Side-chain substitutions in an antibody Fv against archaeal ACR

The target is ACR, from Archaea.

Target sequence: MIRNKTSKKVLARNLKHCHSAWAKGLGCMFTFSMKHALIFHFKKQAYADLHMFFVFHPIDVLWLDGKKRVVDLEKKLLPFTYRSARCKSKFVLEFEPGTIQKTRTKLGDLIYFANNA

Starting Fv, numbered sequentially along each chain: VH: QVQLQESGPGLVKPSETLSLTCTVSGGSVLSFSYSNGWIRQPPGKGLEWIGSIIFFGRTYYNPSLKSRVTISVDTSKNQFSLKMNSMTAADTAVYYCAREDSDDVFGGILVWHYAFQYWGQGTLVTVSS VL: QSALTQPPSVSGAPGQRVAISCTGSSADIGDNNDFHWYQQLPRTAPKLLIYGNDERPSGVPDRFSGSQSGTSASLVITGLQPEDEADYFCQSFQPLTFVYVFGTGTKVTVL

Predicted structure:
């Protein structure tokens, strides 16, 4: 479960953790919808750009710092687009479109998720 | 191992267009995970970033040069190129091509340091009247 | 056009420690910008020496180290060797405008 602790809303009930540097996961590539939120973990804060090539549905994106605060966000990132990082992040979270709006998630909000859930 | 080699004319007349090409070997311009750039160094001076091109063809340019610079890629030749219009004596410099490969940790996410890992040997371009 | 400020030159005897500063202008003071360092030996291309403030690429000796504090960065060379005589450039990146910014360069002289 992923929660916005600031707005007191649930962002997603089901999630998948992505830790490995080995490129075995395709993220949302070759998909038409999301079944789970995705959490990408970086060992060190990094500039994490997203590409949406071969992603056939929009997504909502949160970039989080090491304290799990929202440092950047994108509502409805469209298929076949590229989104440059605006700052360093420790986590990138991907959700079904509309999640940010429904939960009223904003820059600076504190996000909760268990590392092994 | 990735290697870069600049090619093009060493002499350009004022007001003419510079055209340089960088050939990539030991790697691919078709990779999902590269950023290729051009940097110049006037004799006895520092380094100036000219612009960069990413795998999917998006370009970024130094704002001071943007109006007269074009960077492109030719995937069939494994090359990327610089065109710079309206050359003047102030544009006399050694021109380098350079590259960063991203730490691509997951599909759809590209991790950048925004540093240049690989450099060509450079080519001197003189603008003479 | 912005540039990162470095001292024009520093010098030291073999075995000594030298430090090179790199400072962004007010316009380049970003909270999250990383600094990178390049070594340029005479008549050669720059070579990446330090990235991400403090990371050394493979093959770079551990006598080279980097650090960052606020809007400034530092390159330190301990145990200075004759082959370290070169020009050193810092570099940062502005993610909001997508611009690479190089420092003014520092000539290291080994006495």
């Amino acid at each position: 479960m992923i929660r916005n602790k600031t707005s007191k809303k649930v962002l997603a009930r089901n999630l998948k953790h992505c830790h490995s540097a080995w490129a075995k996961g395709l993220g949302c590539m070759f998909t038409f919808s999301m079944k789970h939120a995705l959490i990408f973990h970086f060992k060190k804060q990094a500039y994490a750009d997203l590409h949406m090539f071969f992603v056939f549905h929009p997504i909502d994106v949160l970039w989080l710092d090491g304290k799990k605060r929202v440092v950047d966000l994108e509502k409805k990132l469209l298929p076949f687009t590229y989104r440059s990082a605006r700052c360093k992040s420790k986590f990138v979270l991907e959700f079904e479109p509309g999640t940010i709006q429904k939960t009223r998630t904003k820059l600076g909000d504190l996000i909760y998720f268990a590392n092994n859930a | 191992q990735v290697q870069l080699q600049e090619s093009g004319p060493g002499l350009v007349k004022p007001s003419e267009t510079l055209s340089l090409t960088c050939t990539v070997s030991g790697g691919s311009v078709l990779s999902f995970s590269y950023s290729n750039g051009w940097i110049r160094q006037p004799p006895g001076k520092g380094l100036e970033w000219i612009g960069s091109i990413i795998f999917f063809g998006r370009t970024y340019y130094n704002p001071s040069l943007k109006s007269r610079v074009t960077i492109s890629v030719d995937t069939s030749k494994n090359q990327f190129s610089l065109k710079m219009n309206s050359m003047t004596a102030a544009d006399t410099a050694v021109y380098y091509c350079a590259r960063e490969d991203s730490d691509d940790v997951f599909g759809g996410i590209l991790v950048w340091h925004y540093a240049f890992q690989y450099w060509g040997q450079g080519t001197l371009v003189t603008v003479s009247s | 056009q912005s540039a990162l400020t470095q001292p024009p030159s520093v010098s030291g005897a073999p075995g000594q420690r030298v430090a090179i500063s790199c400072t962004g202008s007010s316009a380049d003071i970003g909270d999250n910008n990383d600094f990178h360092w390049y070594q340029q030996l005479p008549r050669t291309a720059p070579k990446l020496l330090i990235y991400g403030n403090d990371e050394r690429p493979s093959g770079v000796p551990d006598r080279f180290s980097g650090s960052q504090s606020g809007t400034s960065a530092s390159l330190v060379i301990t145990g200075l060797q004759p082959e370290d005589e070169a020009d050193y450039f810092c570099q940062s990146f502005q993610p909001l405008t997508f611009v690479y910014v190089f420092g003014t360069g520092t000539k290291v002289t080994v006495l």

All structures and effects described here are computational predictions, and none has been checked by experiment.

Trial 1. Heavy Phe56 goes to Tyr, Ile109 to Trp, Leu110 to Ser and Trp112 to Met. Phe56, in CDR-H2, rests on target Phe53. In CDR-H3, Ile109 sits against target Phe40, Phe42 and Val92, while Leu110 and Trp112 make backbone hydrogen bonds to target Asp49 and Tyr47, respectively. In silico, the set should sharply lower affinity. The Fv cannot be placed reliably, so we can only suspect that crowding at 109 and lost bulk at 110 and 112 unseat the loop.

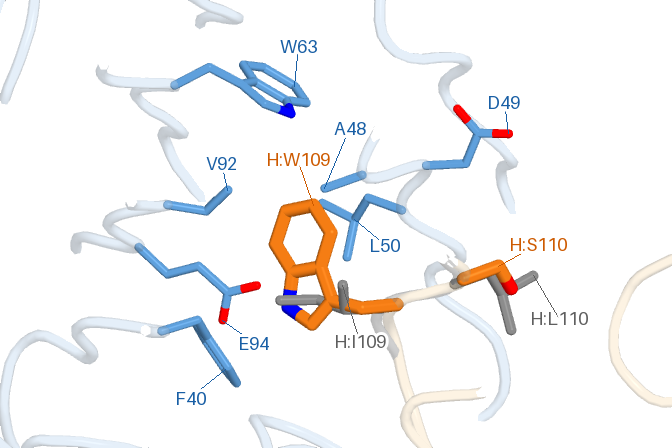
Heavy Ile109 to Trp and Leu110 to Ser near target Phe40, Asp49 and Val92, with old side chains gray, new ones orange and target residues blue. Each close-up shows one of several predicted models, with close polar atoms joined by dashes; some don't hold up in repeat predictions, and the text doesn't count them.

Trial 2. Heavy Val111, which lies against target Phe42, becomes Trp, and light Asn32, which grazes target Tyr47 and Lys88, becomes Pro. The variant behaves as a severely compromised binder in the model. Again no trustworthy arrangement emerges. The indole may be too large, or proline may distort CDR-L1.

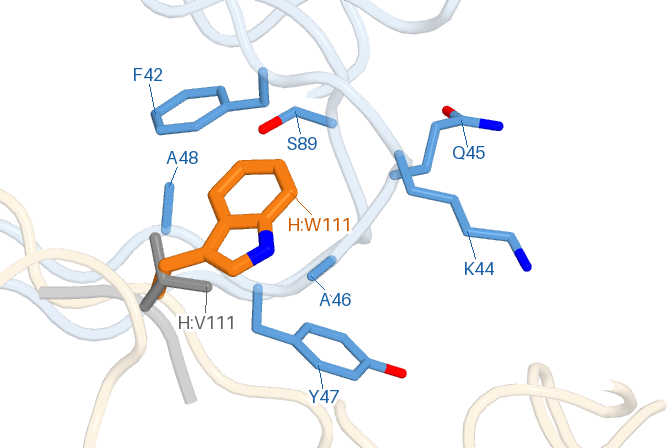
Heavy Val111 to Trp near target Phe42, Tyr47 and Ala48.

Trial 3. Next come heavy Arg58 to Lys, Phe106 to Val and Gly107 to Ala, with light Asn33 to Arg. Only Phe106 is well engaged, covering target Cys18, His19, Ser20 and Phe40. This Fv is predicted to bind more weakly than the reference, still the starting design. Val106 keeps target Phe40 and meets Lys24 but gives up the rest, and Ala107 touches target Leu26. Reduced coverage at 106 may contribute.

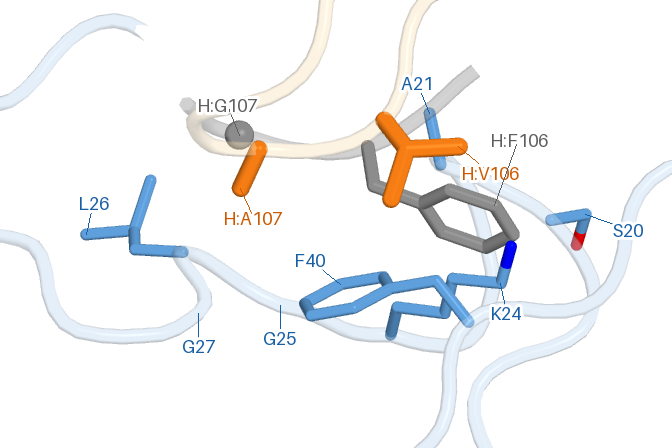
Heavy Phe106 to Val and Gly107 to Ala near target Lys24, Leu26 and Phe40.

Trial 4. Heavy His113, a CDR-H3 residue with no persistent target contact, becomes Asn. The prediction is no gain, no loss, and the reference stays. Asn113 also stays clear of the target, which probably explains the indifference.

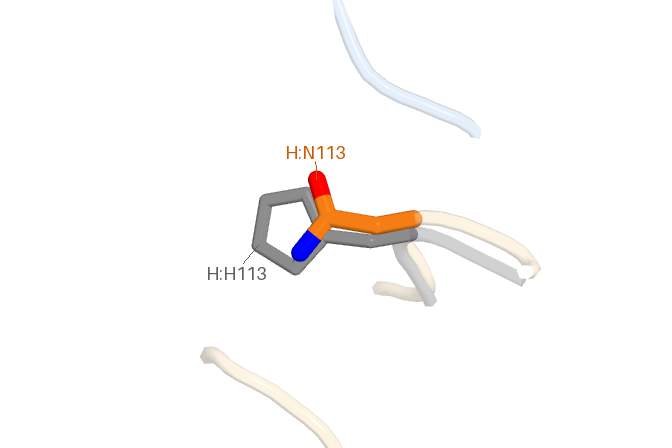
Heavy His113 to Asn, with no target residue close enough to draw.

Trial 5. The substitutions are heavy Val105 to Gly, Gly108 to Ala and Ile109 to Val, plus light Leu96 to Ile. Val105 is peripheral, Gly108 pairs its backbone with target His51, Ile109 occupies the hydrophobic patch, and Leu96 leans on target Arg86. The variant shows reduced predicted binding. Ala108 adds contacts with target Gly25 and Met29, but Val109 trades target Val92 for Leu50, Ile96 hardly reaches Arg86, and heavy Phe106 leaves target Cys18 through Ser20. The packing losses seem to outweigh the additions.

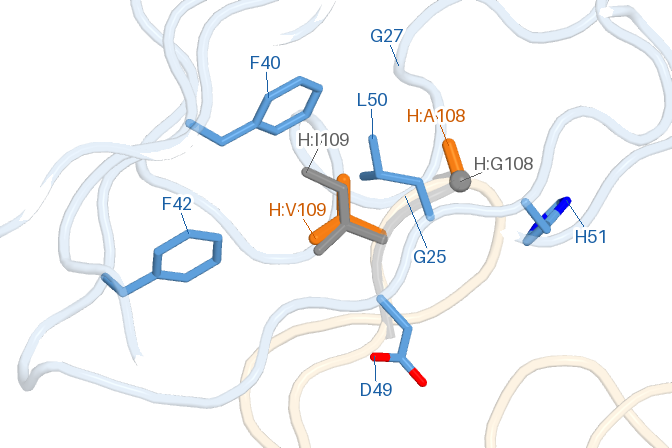
Heavy Ile109 to Val and Gly108 to Ala near target Phe40, Phe42 and His51.

Trial 6. Heavy Tyr34, in CDR-H1 and clear of the target, becomes Gln, and heavy Tyr114, which lies against target Tyr47, becomes Arg. The variant should bind more tightly than the reference, and replaces it. Arg114 keeps the Tyr47 contact and adds a salt bridge to target Asp49, while Gln34 touches nothing. Arginine plausibly suits this spot because it can lie along a ring and still deliver a charge to the neighboring carboxylate.

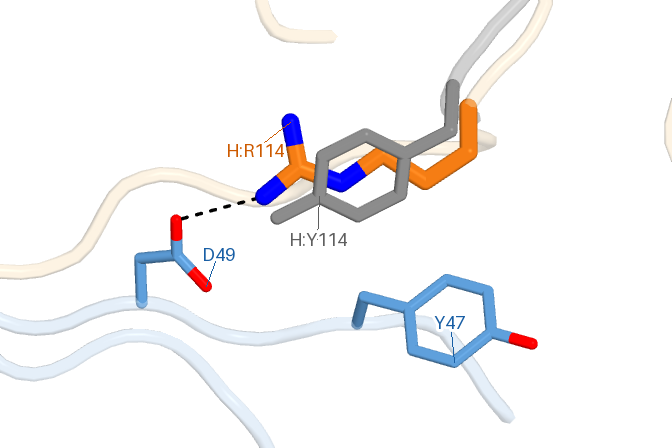
Heavy Tyr114 to Arg beside target Tyr47 and Asp49.

Trial 7. Heavy Leu110 becomes Val. The leucine bonds to target Asp49 through its backbone and touches target His51 and Tyr82. In silico, this should not appreciably alter affinity, and Leu stays. Valine loses the side-chain contacts but keeps the hydrogen bond, suggesting that the main chain matters more here.

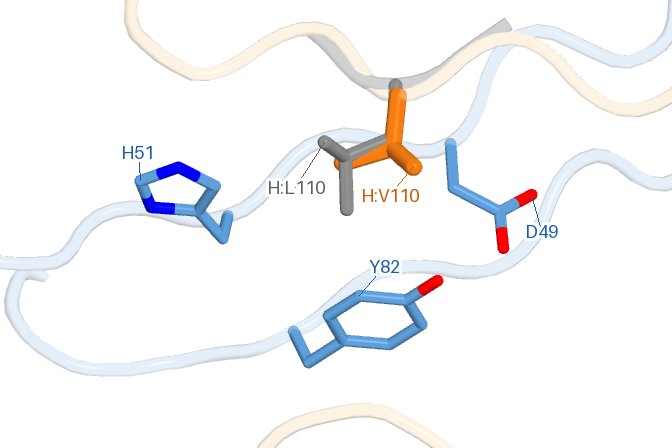
Heavy Leu110 to Val near target Asp49, His51 and Tyr82.

Trial 8. Heavy Phe55 and Phe106 both become Trp, heavy Gly107 becomes Leu, and light Asn33 becomes Tyr. Phe55 touches target Phe53, Phe106 now covers target Ser20, Phe40 and Phe42, and the other two are marginal. The modelled variant behaves as a compromised binder. Trp55 adds target His51 and Tyr82, and Leu107 meets target Leu26 and Met29, but Trp106 shifts off Ser20 and Phe42. The extra bulk may displace useful packing.

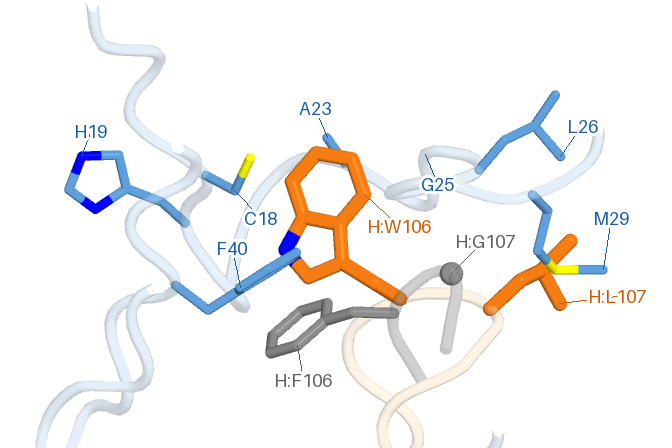
Heavy Phe106 to Trp and Gly107 to Leu near target Leu26, Met29 and Phe40.

Trial 9. Heavy Arg114, which contacts target Tyr47 and Asp49, reverts to Tyr while Gln34 remains. This Fv is expected to bind more weakly than the reference. Tyrosine still meets Tyr47 but cannot form the salt bridge. The reversion isolates position 114 and supports crediting arginine for the earlier gain.

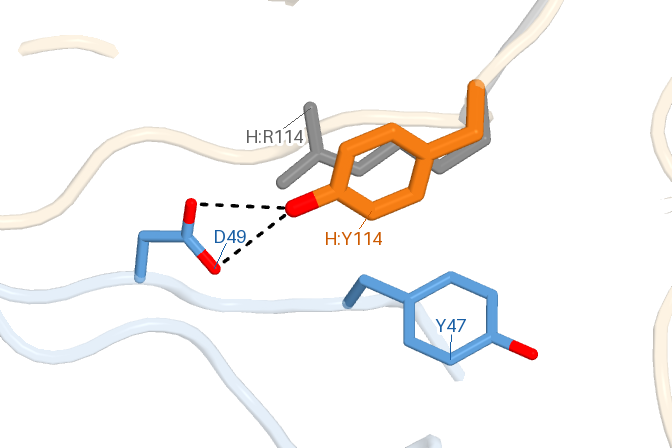
Heavy Arg114 to Tyr beside target Tyr47 and Asp49.

Trial 10. Heavy Gly108, which offers only a backbone hydrogen bond to target His51, becomes Asn. This variant is a keeper, predicted to bind better, and becomes the reference. Asn108 preserves that bond, fits against target Met29, His51 and Val55, and hydrogen-bonds to the His51 backbone and to target Glu94. A small amide apparently fills available space while satisfying its polar surroundings.

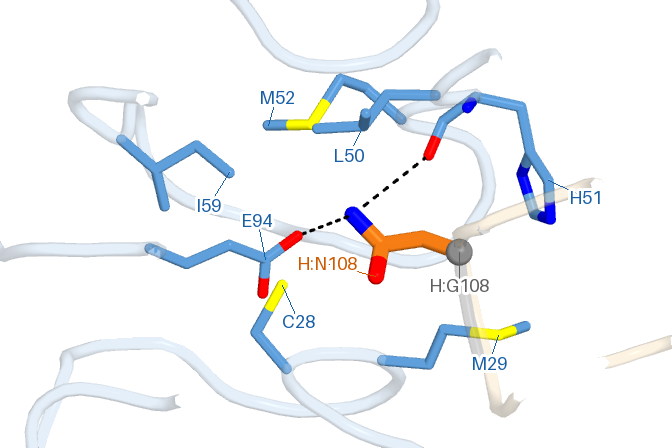
Heavy Gly108 to Asn near target Met29, His51 and Glu94.

Trial 11. Heavy Phe56, resting on target Phe53, becomes Val. The variant shows essentially unchanged computed binding and is not carried forward. Valine still reaches Phe53, so a smaller hydrophobic group appears sufficient.

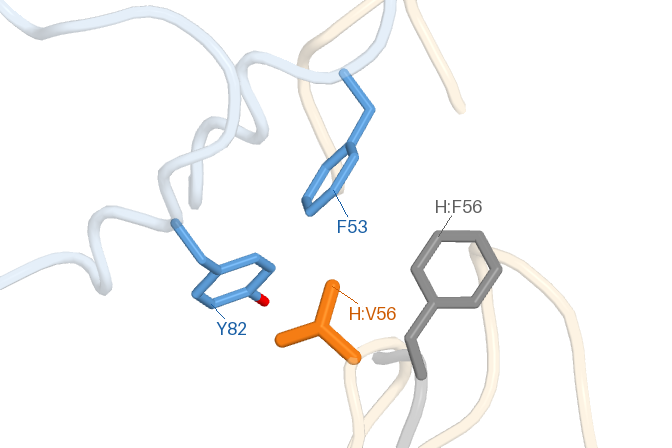
Heavy Phe56 to Val near target Phe53 and Tyr82.

Trial 12. Heavy Phe55 goes to Ser, Arg58 to Leu, Ile109 to His and Arg114 to Gln. Phe55 spans target His51, Phe53 and Tyr82, Arg58 touches Tyr82, Ile109 fills the hydrophobic patch, and Arg114 pairs with target Asp49. The variant should bind far less tightly than the reference. Ser55 retains only Tyr82, His109 bonds to target Glu94 but leaves Phe42, and Gln114 loses the salt bridge. That last loss echoes trial 9, and a polar ring among hydrophobic residues probably adds to the cost.

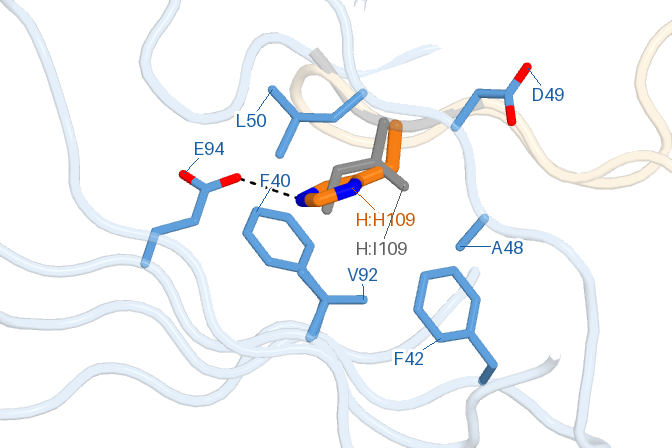
Heavy Ile109 to His near target Phe40, Phe42, Val92 and Glu94.

Trial 13. Heavy Val105 and Phe106 become Gly, heavy Gly107 becomes Arg, and light Glu55 becomes Tyr. Val105 has no steady partner, Phe106 covers target His19, Ser20 and Phe40, Gly107 bonds to target His51, and Glu55 pairs with target Lys44. In silico, these substitutions should lower affinity. Arg107 gains a salt bridge to target Glu94 and some packing, but Gly106 scarcely touches anything and Tyr55 meets Lys44 without a countercharge. Those losses, and perhaps a floppier loop, could explain the decline.

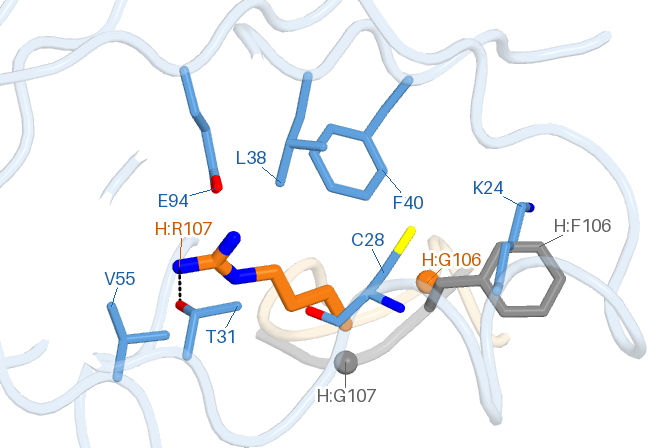
Heavy Gly107 to Arg and Phe106 to Gly near target Phe40, Val55 and Glu94.

Trial 14. Heavy Leu110 to Val returns, now alongside Asn108, with the leucine contacting target Asp49 and His51. In the model the variant behaves as a binder equivalent to the reference, so Leu remains. The His51 packing goes and the Asp49 backbone bond survives, consistent with trial 7.

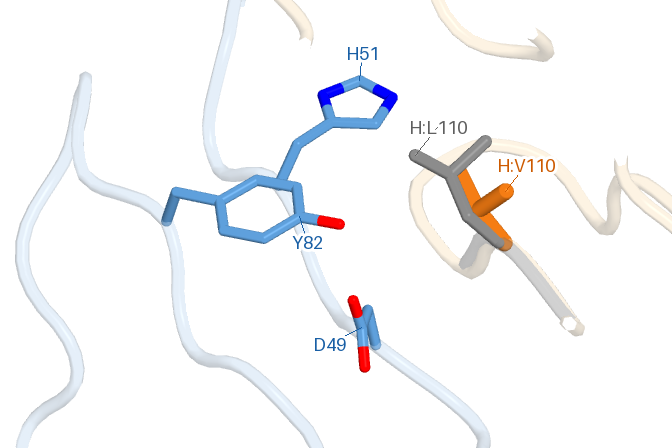
Heavy Leu110 to Val beside target Asp49, His51 and Tyr82.

Trial 15. Heavy Val29 goes to Ala, Ile54 to Leu, Phe106 to Ile and Val111 to Leu. Val29 is off the interface, Ile54 touches target Tyr82, Phe106 covers target His19, Ser20 and Phe40, and Val111 meets target Phe42. This Fv is predicted to bind more strongly and becomes the reference. Ile106 exchanges His19 for Phe42, Leu111 adds target Ala48, and Leu54 keeps Tyr82, although heavy Phe55 loses its packing. A closer aliphatic fit around Phe42 is plausible, but no substitution can be credited alone.

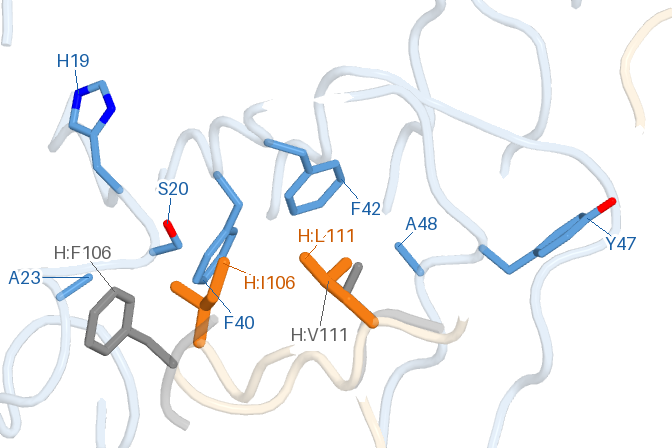
Heavy Phe106 to Ile and Val111 to Leu near target Phe40, Phe42 and Ala48.

Trial 16. Heavy Phe32 goes to Glu, Arg58 to Lys, Asp104 to Ser and Gly107 to Ile. Phe32 lies against target His51, Asp104 hydrogen-bonds to target Ser20, and the others make only glancing contact. This variant is one to drop, with much worse predicted binding. Glu32 and Ser104 both disengage, and heavy Asn108 loses target Val55. New packing by Ile107 against target Leu26 and Met29, and by Lys58 against target Tyr82, apparently cannot compensate.

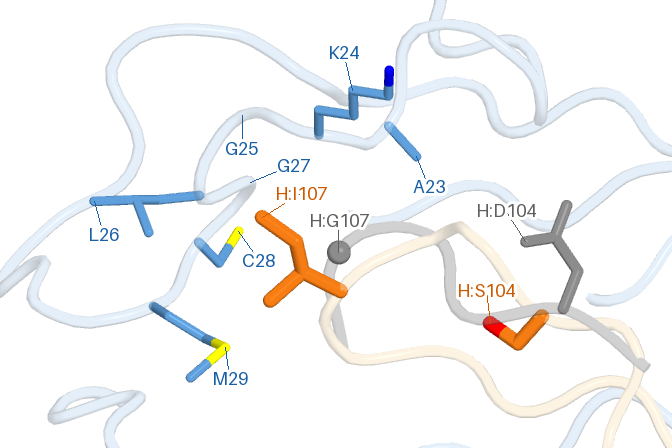
Heavy Gly107 to Ile and Asp104 to Ser near target Lys24, Leu26 and Met29.

The best design is the reference from trial 15, predicted to bind far better than the start. It carries heavy Ala29, Gln34, Leu54, Ile106, Asn108, Leu111 and Arg114, with the light chain unchanged.

Final sequence: VH: QVQLQESGPGLVKPSETLSLTCTVSGGSALSFSQSNGWIRQPPGKGLEWIGSILFFGRTYYNPSLKSRVTISVDTSKNQFSLKMNSMTAADTAVYYCAREDSDDVIGNILLWHRAFQYWGQGTLVTVSS VL: QSALTQPPSVSGAPGQRVAISCTGSSADIGDNNDFHWYQQLPRTAPKLLIYGNDERPSGVPDRFSGSQSGTSASLVITGLQPEDEADYFCQSFQPLTFVYVFGTGTKVTVL

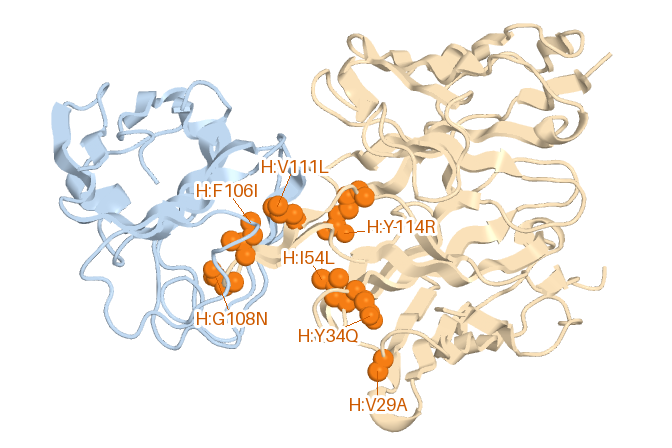
The final complex, with the target pale blue, the binder pale orange and side chains that differ from the start as orange spheres.

The predictions favor a CDR-H3 whose backbone, at heavy 108, 110 and 112, pairs with target His51, Asp49 and Tyr47. They favor medium aliphatic side chains at heavy 106, 109 and 111 around target Phe40 and Phe42. The best-supported individual choices are heavy Asn108, reaching target His51 and Glu94, and heavy Arg114, pairing with target Asp49. The best design also retains heavy Trp112, the heavy Asp104 bond to target Ser20, and light Asp34, Asp54 and Glu55 facing target Lys88 and Lys44. Heavy 56 and 110 tolerate valine, and heavy 113 tolerates asparagine.

The clearest thing to avoid is losing the positive charge at heavy 114. Tryptophan at heavy 106, 109 or 111, histidine at 109, very small residues at 106 and any replacement of Gly107 also look unfavorable, though these appear only in combination with other substitutions.